Engineer: The target is a bacterial arsenate reductase: MTATHCATIYHNPRCGTSRTTLQALQDAGYAPTIIEYLKTPPTRAELASLIAQAGLSVREAVRAKEALYQELKLDDPQVSDDALLDAMIAHPILINRPFVVTGKGVRLCRPADLVKEIL
The starting antibody Fv is: VH: QVQLVQSGAEVKKPGSSVKVSCKASGGTDDDFVDHWVRQAPGQGLEWMGIILAIEGVAYYNQRFKGRVTITADESTSTAYMELSSLRSEDTAVYYCARLVLDGDTGRWRYVWGQGTLVTVSS VL: DIVMTQTPLSLSVTPGQPASISCRSSQSFLYFRGNTDLHWYLQKPGQSPQLLIYEVSNRDSGVPDRFSGSGSGTDFTLKISRVEAEDVGVYYCMQDHKLRRTFGQGTKLEIK

The predicted pose of the binder on its target:
């Protein structure tokens, strides 16, 4: 695993998709920087940049399967992008995962196979 | 389906503390939102607070300021409510309620525990 | 804190007759779709509370259509078009604005 390109994964070790994506990076010869975003969350600017580079809307970056998503009523389609970003920064569990950054781009690897597009 | 099972009834003396547990079974959530509500005999429902399990952050009804502590152990899907400096007025049934996503229907619903009677008597 | 005030606190109703329960909040709460953070619960004797109406006017699954909710701003109403024996219990309005909850005092419904 020499001459590997740099990669970063925004990882939740309790998430199966996140673990599968990490394994796929390692199997492809990457030694990724692992950011446990629940402990070391991105800044608002960093998160906005990840979303934009992944080609996503802000809403697509929100993890709708969280109880907090429903408790905060974020499912309302009129909730602004700024409000969704603020919610994700205040509550990092709402950030969908895993985001992966390589020299070839950024993907939200859900499903995990999307990582292959940036290997 | 998720069911919430609370710890059993307790009899406590004034000035002591009580800790009630609320454990999910029949499903697995590694993150959850849990509310605590109590009901004194013949009285209405009183919201005590909320725990955001993965963040470990709780918010409380100010009427209980300093006396209630709500915690969670997400690895066991268990929430805890501890009420200190008990008074006779704290005699009540204590409920937990948890917001759960039904995977089959995609609908969110609150599941309530069975309630835990705490009796505070001299 | 938001205070929820229910009236009446007790109702005694002949079966088949309508009932109406009012709930007033100390401050207005609005949701982006015009919905509000106001819900209705029924606690039947010896049971945990159960949801009847969410977001002012939406019946929960399995709730008979004789139950309806309405209102806006600070004033909300639960109506039962024809009270049946199974409707006995205590009715609570509840708000869940900004991660916090407040219940009204409850309205006890009894059959004459």
């Amino acid at each position: 695993m020499t001459a590997t390109h740099c990669a970063t994964i925004y990882h939740n070790p309790r998430c199966g998709t996140s673990r599968t994506t990490l394994q796929a990076l390692q199997d492809a010869g990457y030694a990724p920087t692992i950011i446990e975003y629940l402990k070391t969350p991105p800044t608002r600017a960093e998160l906005a940049s990840l979303i934009a580079q992944a080609g996503l809307s802000v809403r697509e970056a929100v993890r709708a399967k969280e109880a907090l998503y429903q408790e905060l009523k974020l499912d309302d389609p009129q909730v602004s992008d700024d409000a969704l970003l603020d919610a994700m920064i205040a509550h990092p569990i709402l950030i969908n995962r895993p985001f992966v950054v390589t020299g070839k781009g950024v993907r939200l690897c859900r499903p995990a196979d999307l990582v292959k597009e940036i290997l | 389906q998720v069911q919430l099972v609370q710890s059993g009834a307790e009899v406590k003396k004034p000035g002591s503390s009580v800790k009630v547990s609320c454990k999910a079974s029949g499903g697995t959530d590694d993150d959850f939102v849990d509310h605590w509500v109590r009901q004194a005999p013949g009285q209405g429902l009183e919201w005590m607070g909320i725990i955001l399990a993965i963040e470990g952050v709780a918010y409380y009804n100010q009427r209980f300021k300093g006396r209630v502590t709500i915690t969670a152990d997400e690895s066991t899907s268990t929430a805890y409510m501890e009420l200190s400096s008990l008074r006779s007025e704290d005699t009540a049934v204590y409920y937990c309620a948890r917001l759960v996503l039904d995977g089959d229907t995609g609908r969110w619903r609150y599941v309530w525990g069975q309630g835990t009677l705490v009796t505070v008597s001299s | 804190d938001i205070v929820m005030t229910q009236t009446p606190l007790s109702l005694s109703v002949t079966p088949g007759q309508p009932a109406s329960i009012s709930c007033r909040s100390s401050q207005s709460f609005l949701y982006f779709r015009g919905n509000t953070d106001l819900h209705w619960y029924l606690q039947k004797p010896g049971q945990s509370p159960q949801l009847l109406i969410y977001e002012v006017s939406n019946r929960d699954s399995g709730v008979p259509d004789r139950f309806s909710g309405s209102g806006s701003g600070t004033d909300f109403t639960l109506k039962i078009s024809r009270v049946e024996a199974e409707d006995v219990g205590v009715y609570y309005c509840m708000q869940d604005h900004k991660l916090r909850r407040t219940f009204g005092q409850g309205t006890k419904l009894e059959i004459k």
How does it sit?

Analyst: The structures and binding outcomes here are computed predictions, not measurements. HC and LC mark the antibody's heavy and light chains, each numbered sequentially; unprefixed residues are the target's.

Helical Glu71 is central, hydrogen bonding with HC His35 and HC Tyr110. Nonpolar antibody side chains cover nearby Ala67, Leu68, Leu72 and Ile93. Salt bridges hold Arg14, Lys73 and Asp76, while HC Asp31 lies near the similarly charged Glu66.

Engineer: What comes of HC His35→Tyr, HC Leu99→Ser and LC Tyr31→Asp?

Analyst: This step scores below the start, with no reliable pose. It replaces a hydrogen-bonding partner of Glu71, a leucine resting on Ala67, Gln70 and Glu71, and a tyrosine grazing Leu72 and Leu74. Disturbing Glu71's surroundings is a plausible cause.

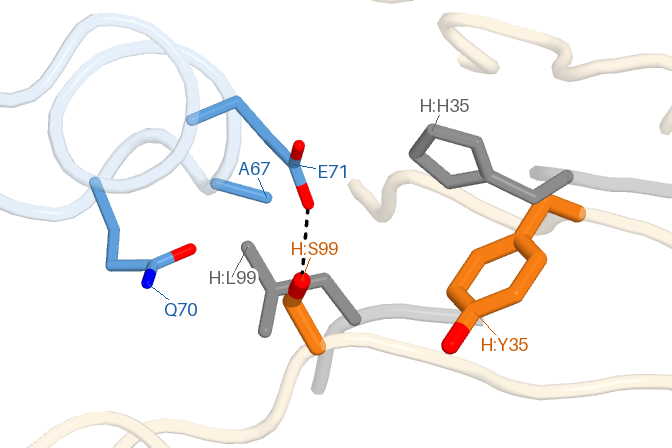
HC Leu99→Ser and HC His35→Tyr near Ala67, Gln70 and Glu71, with old side chains gray, new ones orange and target residues blue. Only one of the repeated predictions is pictured each time, with dashes for its possible hydrogen bonds; only those that persist from model to model count as bonds in the text.

Engineer: And HC Asp31→Ser in CDR-H1, with HC Leu52→Ile in CDR-H2?

Analyst: The pair is expected to enhance affinity and becomes the running best. Serine hydrogen bonds with Glu66, and isoleucine keeps leucine's contact with Leu68, though LC Arg33 loses its salt bridge to Asp76. Relief of charge repulsion probably helps, but neither mutation is tested alone.

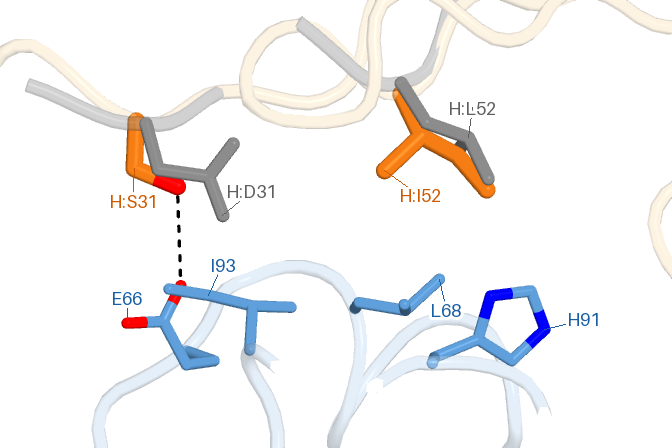
HC Asp31→Ser and HC Leu52→Ile, with Glu66 and Leu68.

Engineer: What about HC Glu55→Phe with LC His39→Asp?

Analyst: That scores far below the running best, and its placement is uncertain. Phenylalanine cannot reproduce the CDR-H2 glutamate's hydrogen bond to His91. The LC histidine only brushes Lys73, but its replacement could also matter.

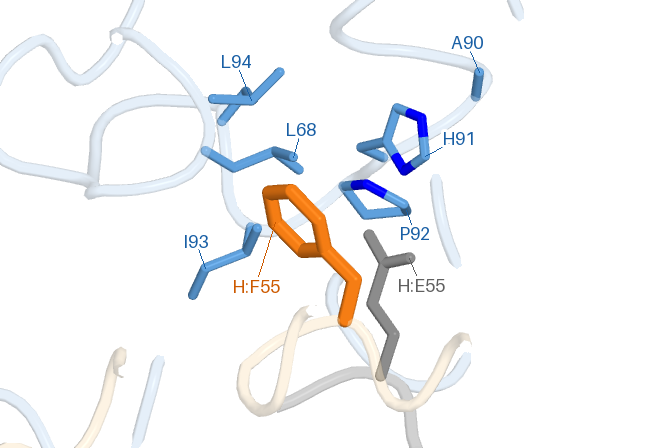
HC Glu55→Phe overlaid on the earlier design's pose, near His91 and Ile93.

Engineer: How does HC Ser31→Leu fare alone?

Analyst: It is expected to reduce affinity sharply, and no dependable pose emerges. The hydroxyl that bonds to Glu66 is gone, and a larger, greasy side chain presumably sits poorly beside that carboxylate.

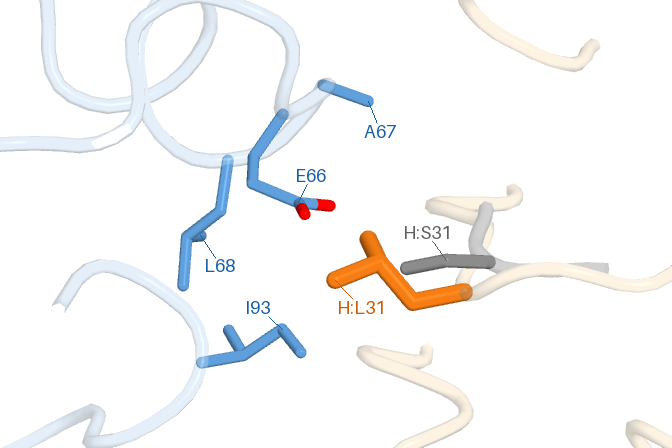
HC Ser31→Leu beside Glu66, Ala67 and Leu68.

Engineer: And HC Ser31→Arg?

Analyst: Arginine scores below serine. It trades the hydrogen bond for a salt bridge with Glu66 and reaches Ile93, while HC Trp108 loses contact with Lys65. I infer that compactness matters more here than complementary charge.

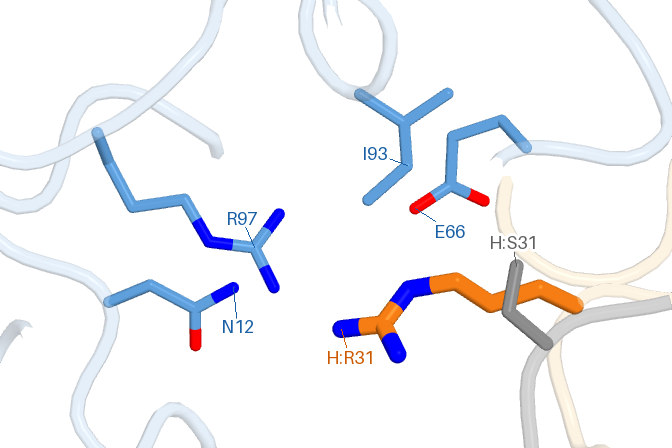
HC Ser31→Arg with Glu66, Ile93 and Arg97.

Engineer: Suppose we combine HC His35→Arg, HC Ile50→Asp and HC Ile54→Trp?

Analyst: The combination scores far below the running best and yields no trustworthy pose. The original residues hydrogen bond with Glu71, lie against it and touch Ile93, respectively. An acid beside Glu71 or crowding by the larger replacements could be responsible.

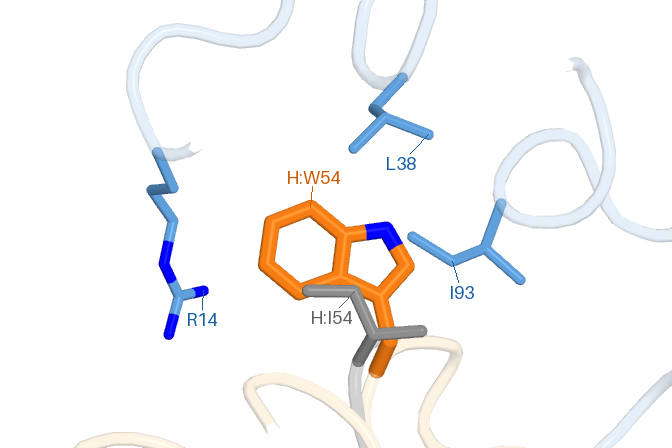
HC Ile54→Trp among Arg14, Leu38 and Ile93.

Engineer: What do HC Val33→Tyr in CDR-H1 and LC Asp37→Gln in CDR-L1 do?

Analyst: Together they are expected to reduce affinity. Tyrosine keeps valine's contacts with Ala67 and Leu68 and hydrogen bonds to Glu66, but leaves Glu71. Glutamine touches Lys73 without aspartate's salt bridge. Those losses may outweigh the new bond.

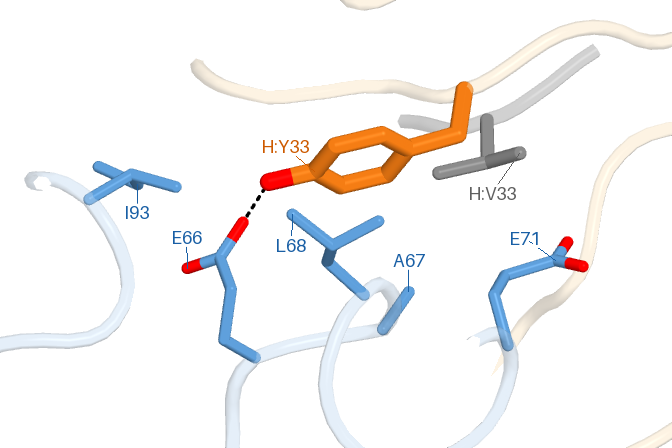
HC Val33→Tyr with Glu66, Ala67, Leu68 and Glu71.

Engineer: How about HC Glu55→Arg, plus HC Leu99→Phe and HC Tyr110→Trp in CDR-H3?

Analyst: This step scores far below the running best, and the antibody cannot be placed with confidence. It replaces hydrogen-bonding partners of both His91 and Glu71 and enlarges a residue lying against the target helix. Any of these could contribute.

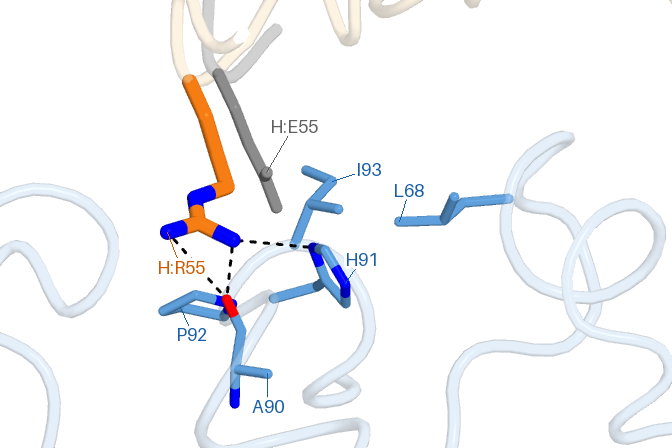
HC Glu55→Arg near Leu68, His91 and Ile93.

Engineer: And HC Val33→Ala, HC Glu55→Asp and HC Tyr59→Glu?

Analyst: Reduced affinity is expected. Alanine retains the Glu71 contact but gives up Ala67 and Leu68. Aspartate still hydrogen bonds with His91 but no longer rests against it, and HC position 59 has no lasting contact either way. New contacts elsewhere, with His91, Pro77 and Asp75, apparently do not compensate for the thinner packing.

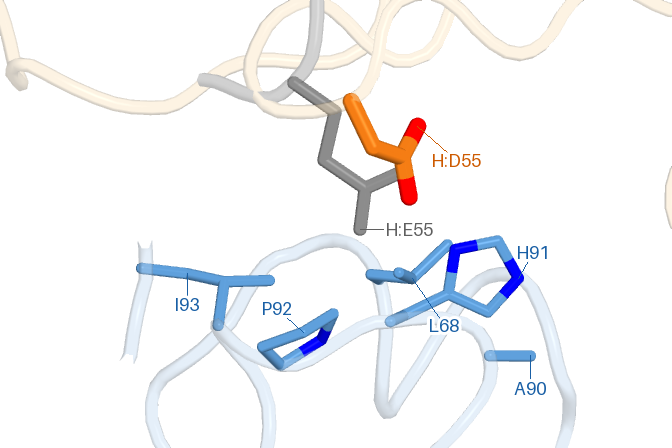
HC Glu55→Asp beside Ala90, His91 and Pro92.

Engineer: What happens with HC Asp30→Asn and HC Ile52→Trp?

Analyst: They score far below the running best, leaving the pose unresolved. Neutral asparagine cannot keep aspartate's salt bridge to Arg14, and tryptophan may be too bulky where isoleucine meets Leu68.

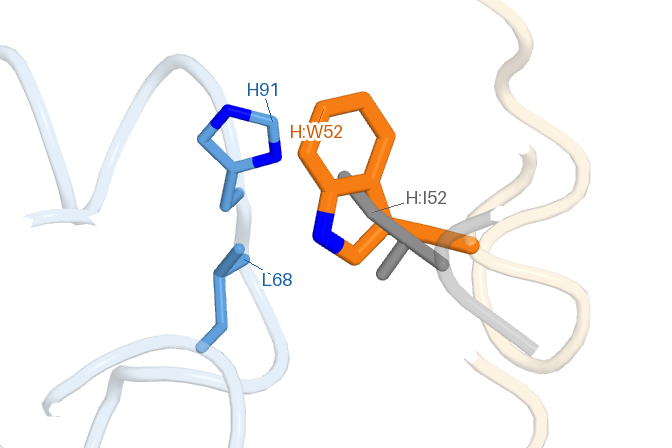
HC Ile52→Trp with Leu68 and His91.

Engineer: What of LC Phe32→His in CDR-L1 and LC Leu99→Met in CDR-L3?

Analyst: They score about level with the running best and are not kept. Histidine only skims Gln78, which phenylalanine lies against, while methionine preserves the contacts with Glu71 and Leu72. HC Leu101 also picks up Lys65. Another flexible, nonpolar side chain seems acceptable at LC position 99.

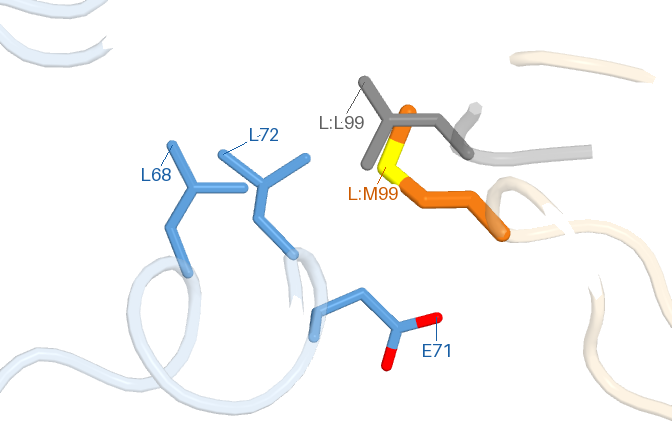
LC Leu99→Met near Leu68, Glu71 and Leu72.

Engineer: And LC His97→Gly, also in CDR-L3?

Analyst: It scores above the running best and is carried forward. Neither residue has a persistent target contact, and HC Leu99 loses its contact with Ala67, so the contacts do not explain the gain. Glycine might let the loop settle differently.

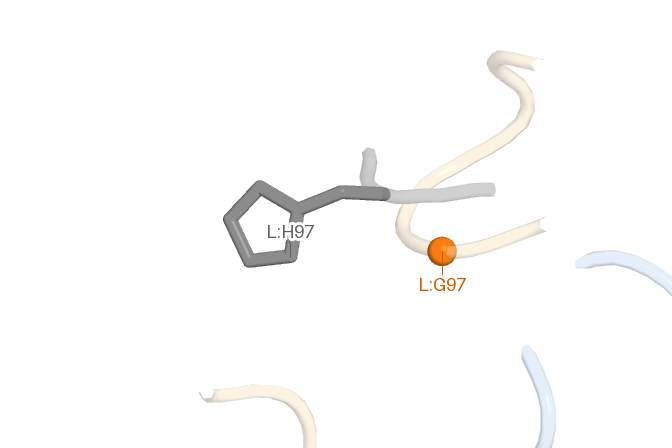
LC His97→Gly, with no target residue close enough to draw.

Engineer: How do HC Ile52→Pro in CDR-H2 and HC Trp108→Asp in CDR-H3 fare?

Analyst: They are expected to reduce affinity greatly, and no convincing pose results. Tryptophan spreads across Lys65, Glu66, Ala67 and Gln70, whereas aspartate offers much less surface and would bring a negative charge toward Glu66. Proline replaces the isoleucine touching Leu68 and may also distort its loop. Either mutation could account for the drop.

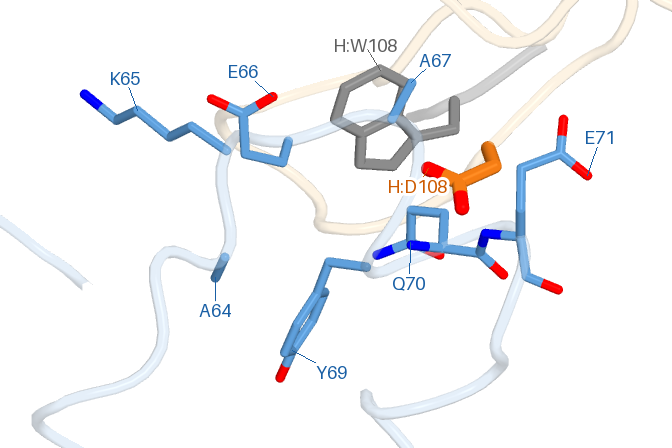
HC Trp108→Asp overlaid on the earlier design's pose, with Lys65, Glu66, Ala67 and Gln70.

Engineer: Where do HC Val57→Thr, LC Phe32→Ser and LC Thr36→Lys leave us?

Analyst: They are expected to enhance affinity, and all three join the running best. HC position 57 makes no stable contact before or after. Serine drops phenylalanine's glancing contacts with Asp76 and Gln78, and the new lysine just reaches Lys73, which threonine does not engage. The interface rim becomes more polar, but these faint contacts offer no clear explanation.

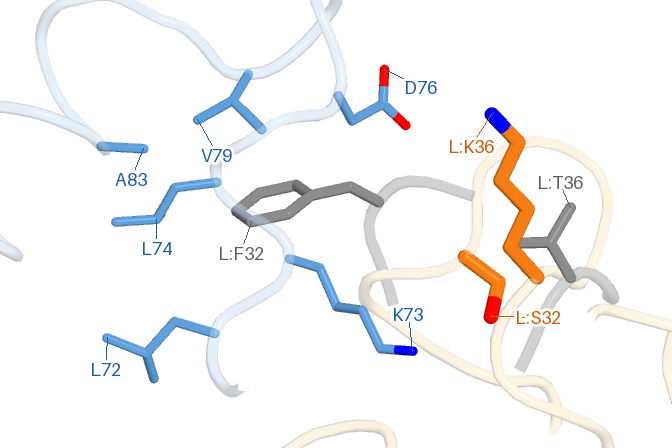
LC Phe32→Ser and LC Thr36→Lys near Lys73, Asp76 and Val79.

Engineer: What about HC Ile54→Gln with HC Leu99→Lys?

Analyst: The pair scores below the running best. Glutamine keeps the Ile93 contact, adds Arg14 and Leu38, and hydrogen bonds with Asn12. Lysine rests on Gln70 and Glu71 as leucine does, reaches Ala67 and forms a salt bridge with Glu71. Elsewhere, packing grows at His91, Ile93 and Lys73, but HC Trp108 leaves Lys65 and the salt bridge from LC Arg33 to Asp76, present again in the running best, is lost. The new bonds may not repay the cost of taking polar groups out of water.

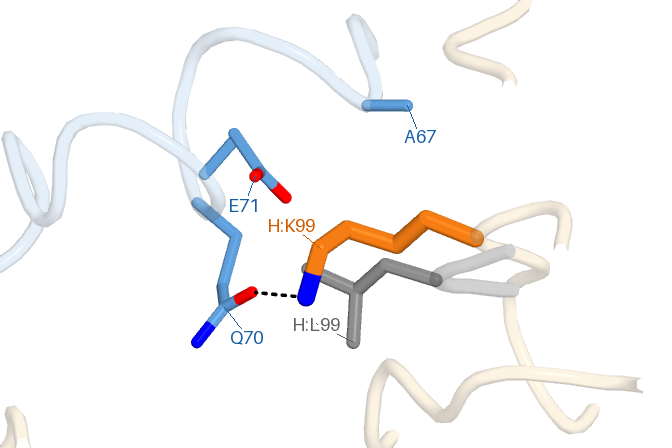
HC Leu99→Lys with Ala67, Gln70 and Glu71.

Engineer: And LC Arg100→Thr in CDR-L3?

Analyst: It is expected to leave affinity about unchanged, so the running best stands. Neither side chain consistently touches the target, which fits that result.

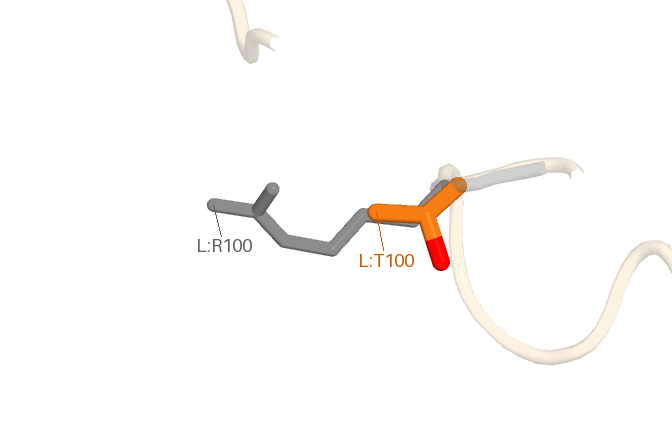
LC Arg100→Thr, with no target residue near enough to show.

Engineer: Which design comes out best overall?

Analyst: The one carrying HC Asp31→Ser, HC Leu52→Ile, HC Val57→Thr, LC Phe32→Ser, LC Thr36→Lys and LC His97→Gly. It scores far above the start, and its interface is predicted with confidence.
Its sequence is: VH: QVQLVQSGAEVKKPGSSVKVSCKASGGTDDSFVDHWVRQAPGQGLEWMGIIIAIEGTAYYNQRFKGRVTITADESTSTAYMELSSLRSEDTAVYYCARLVLDGDTGRWRYVWGQGTLVTVSS VL: DIVMTQTPLSLSVTPGQPASISCRSSQSFLYSRGNKDLHWYLQKPGQSPQLLIYEVSNRDSGVPDRFSGSGSGTDFTLKISRVEAEDVGVYYCMQDGKLRRTFGQGTKLEIK

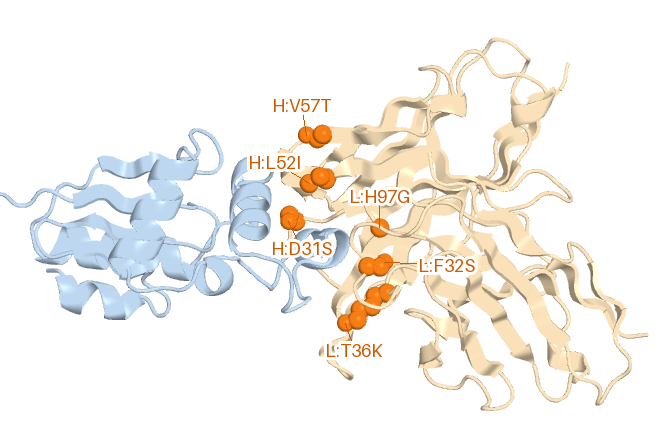
The whole final complex, with the target pale blue, the antibody pale orange and side chains that differ from the start as orange spheres.

Engineer: What does this target want from a binder?

Analyst: The predictions favor polar partners for Glu71 set within nonpolar packing. In the best design, HC His35 and HC Tyr110 hydrogen bond with it, and LC Arg101 adds a salt bridge. Medium-sized aliphatic side chains, HC Val33, HC Ile52, HC Leu99 and LC Leu99, cover its helix. HC Ile54 meets Ile93, and the broad ring of HC Trp108 lies over Lys65, Glu66, Ala67 and Gln70.

For the target's loops, they favor a small hydrogen-bond donor, HC Ser31, beside Glu66, and HC Glu55 both bonding to and resting on His91. Opposite charges complete the edge: LC Asp37 and LC Asp96 for Lys73, LC Arg33 for Asp76, and framework HC Glu74 for Arg14.

They disfavor a larger residue at HC position 31, whether greasy or basic. Less certainly, since the mutations come in groups, they disfavor acids near Glu66 or Glu71, bulky aromatics or polar groups at the aliphatic HC packing positions, and the loss of established hydrogen bonds. Extra contacts alone do not ensure higher predicted affinity, while positions that make little or no contact can still improve it.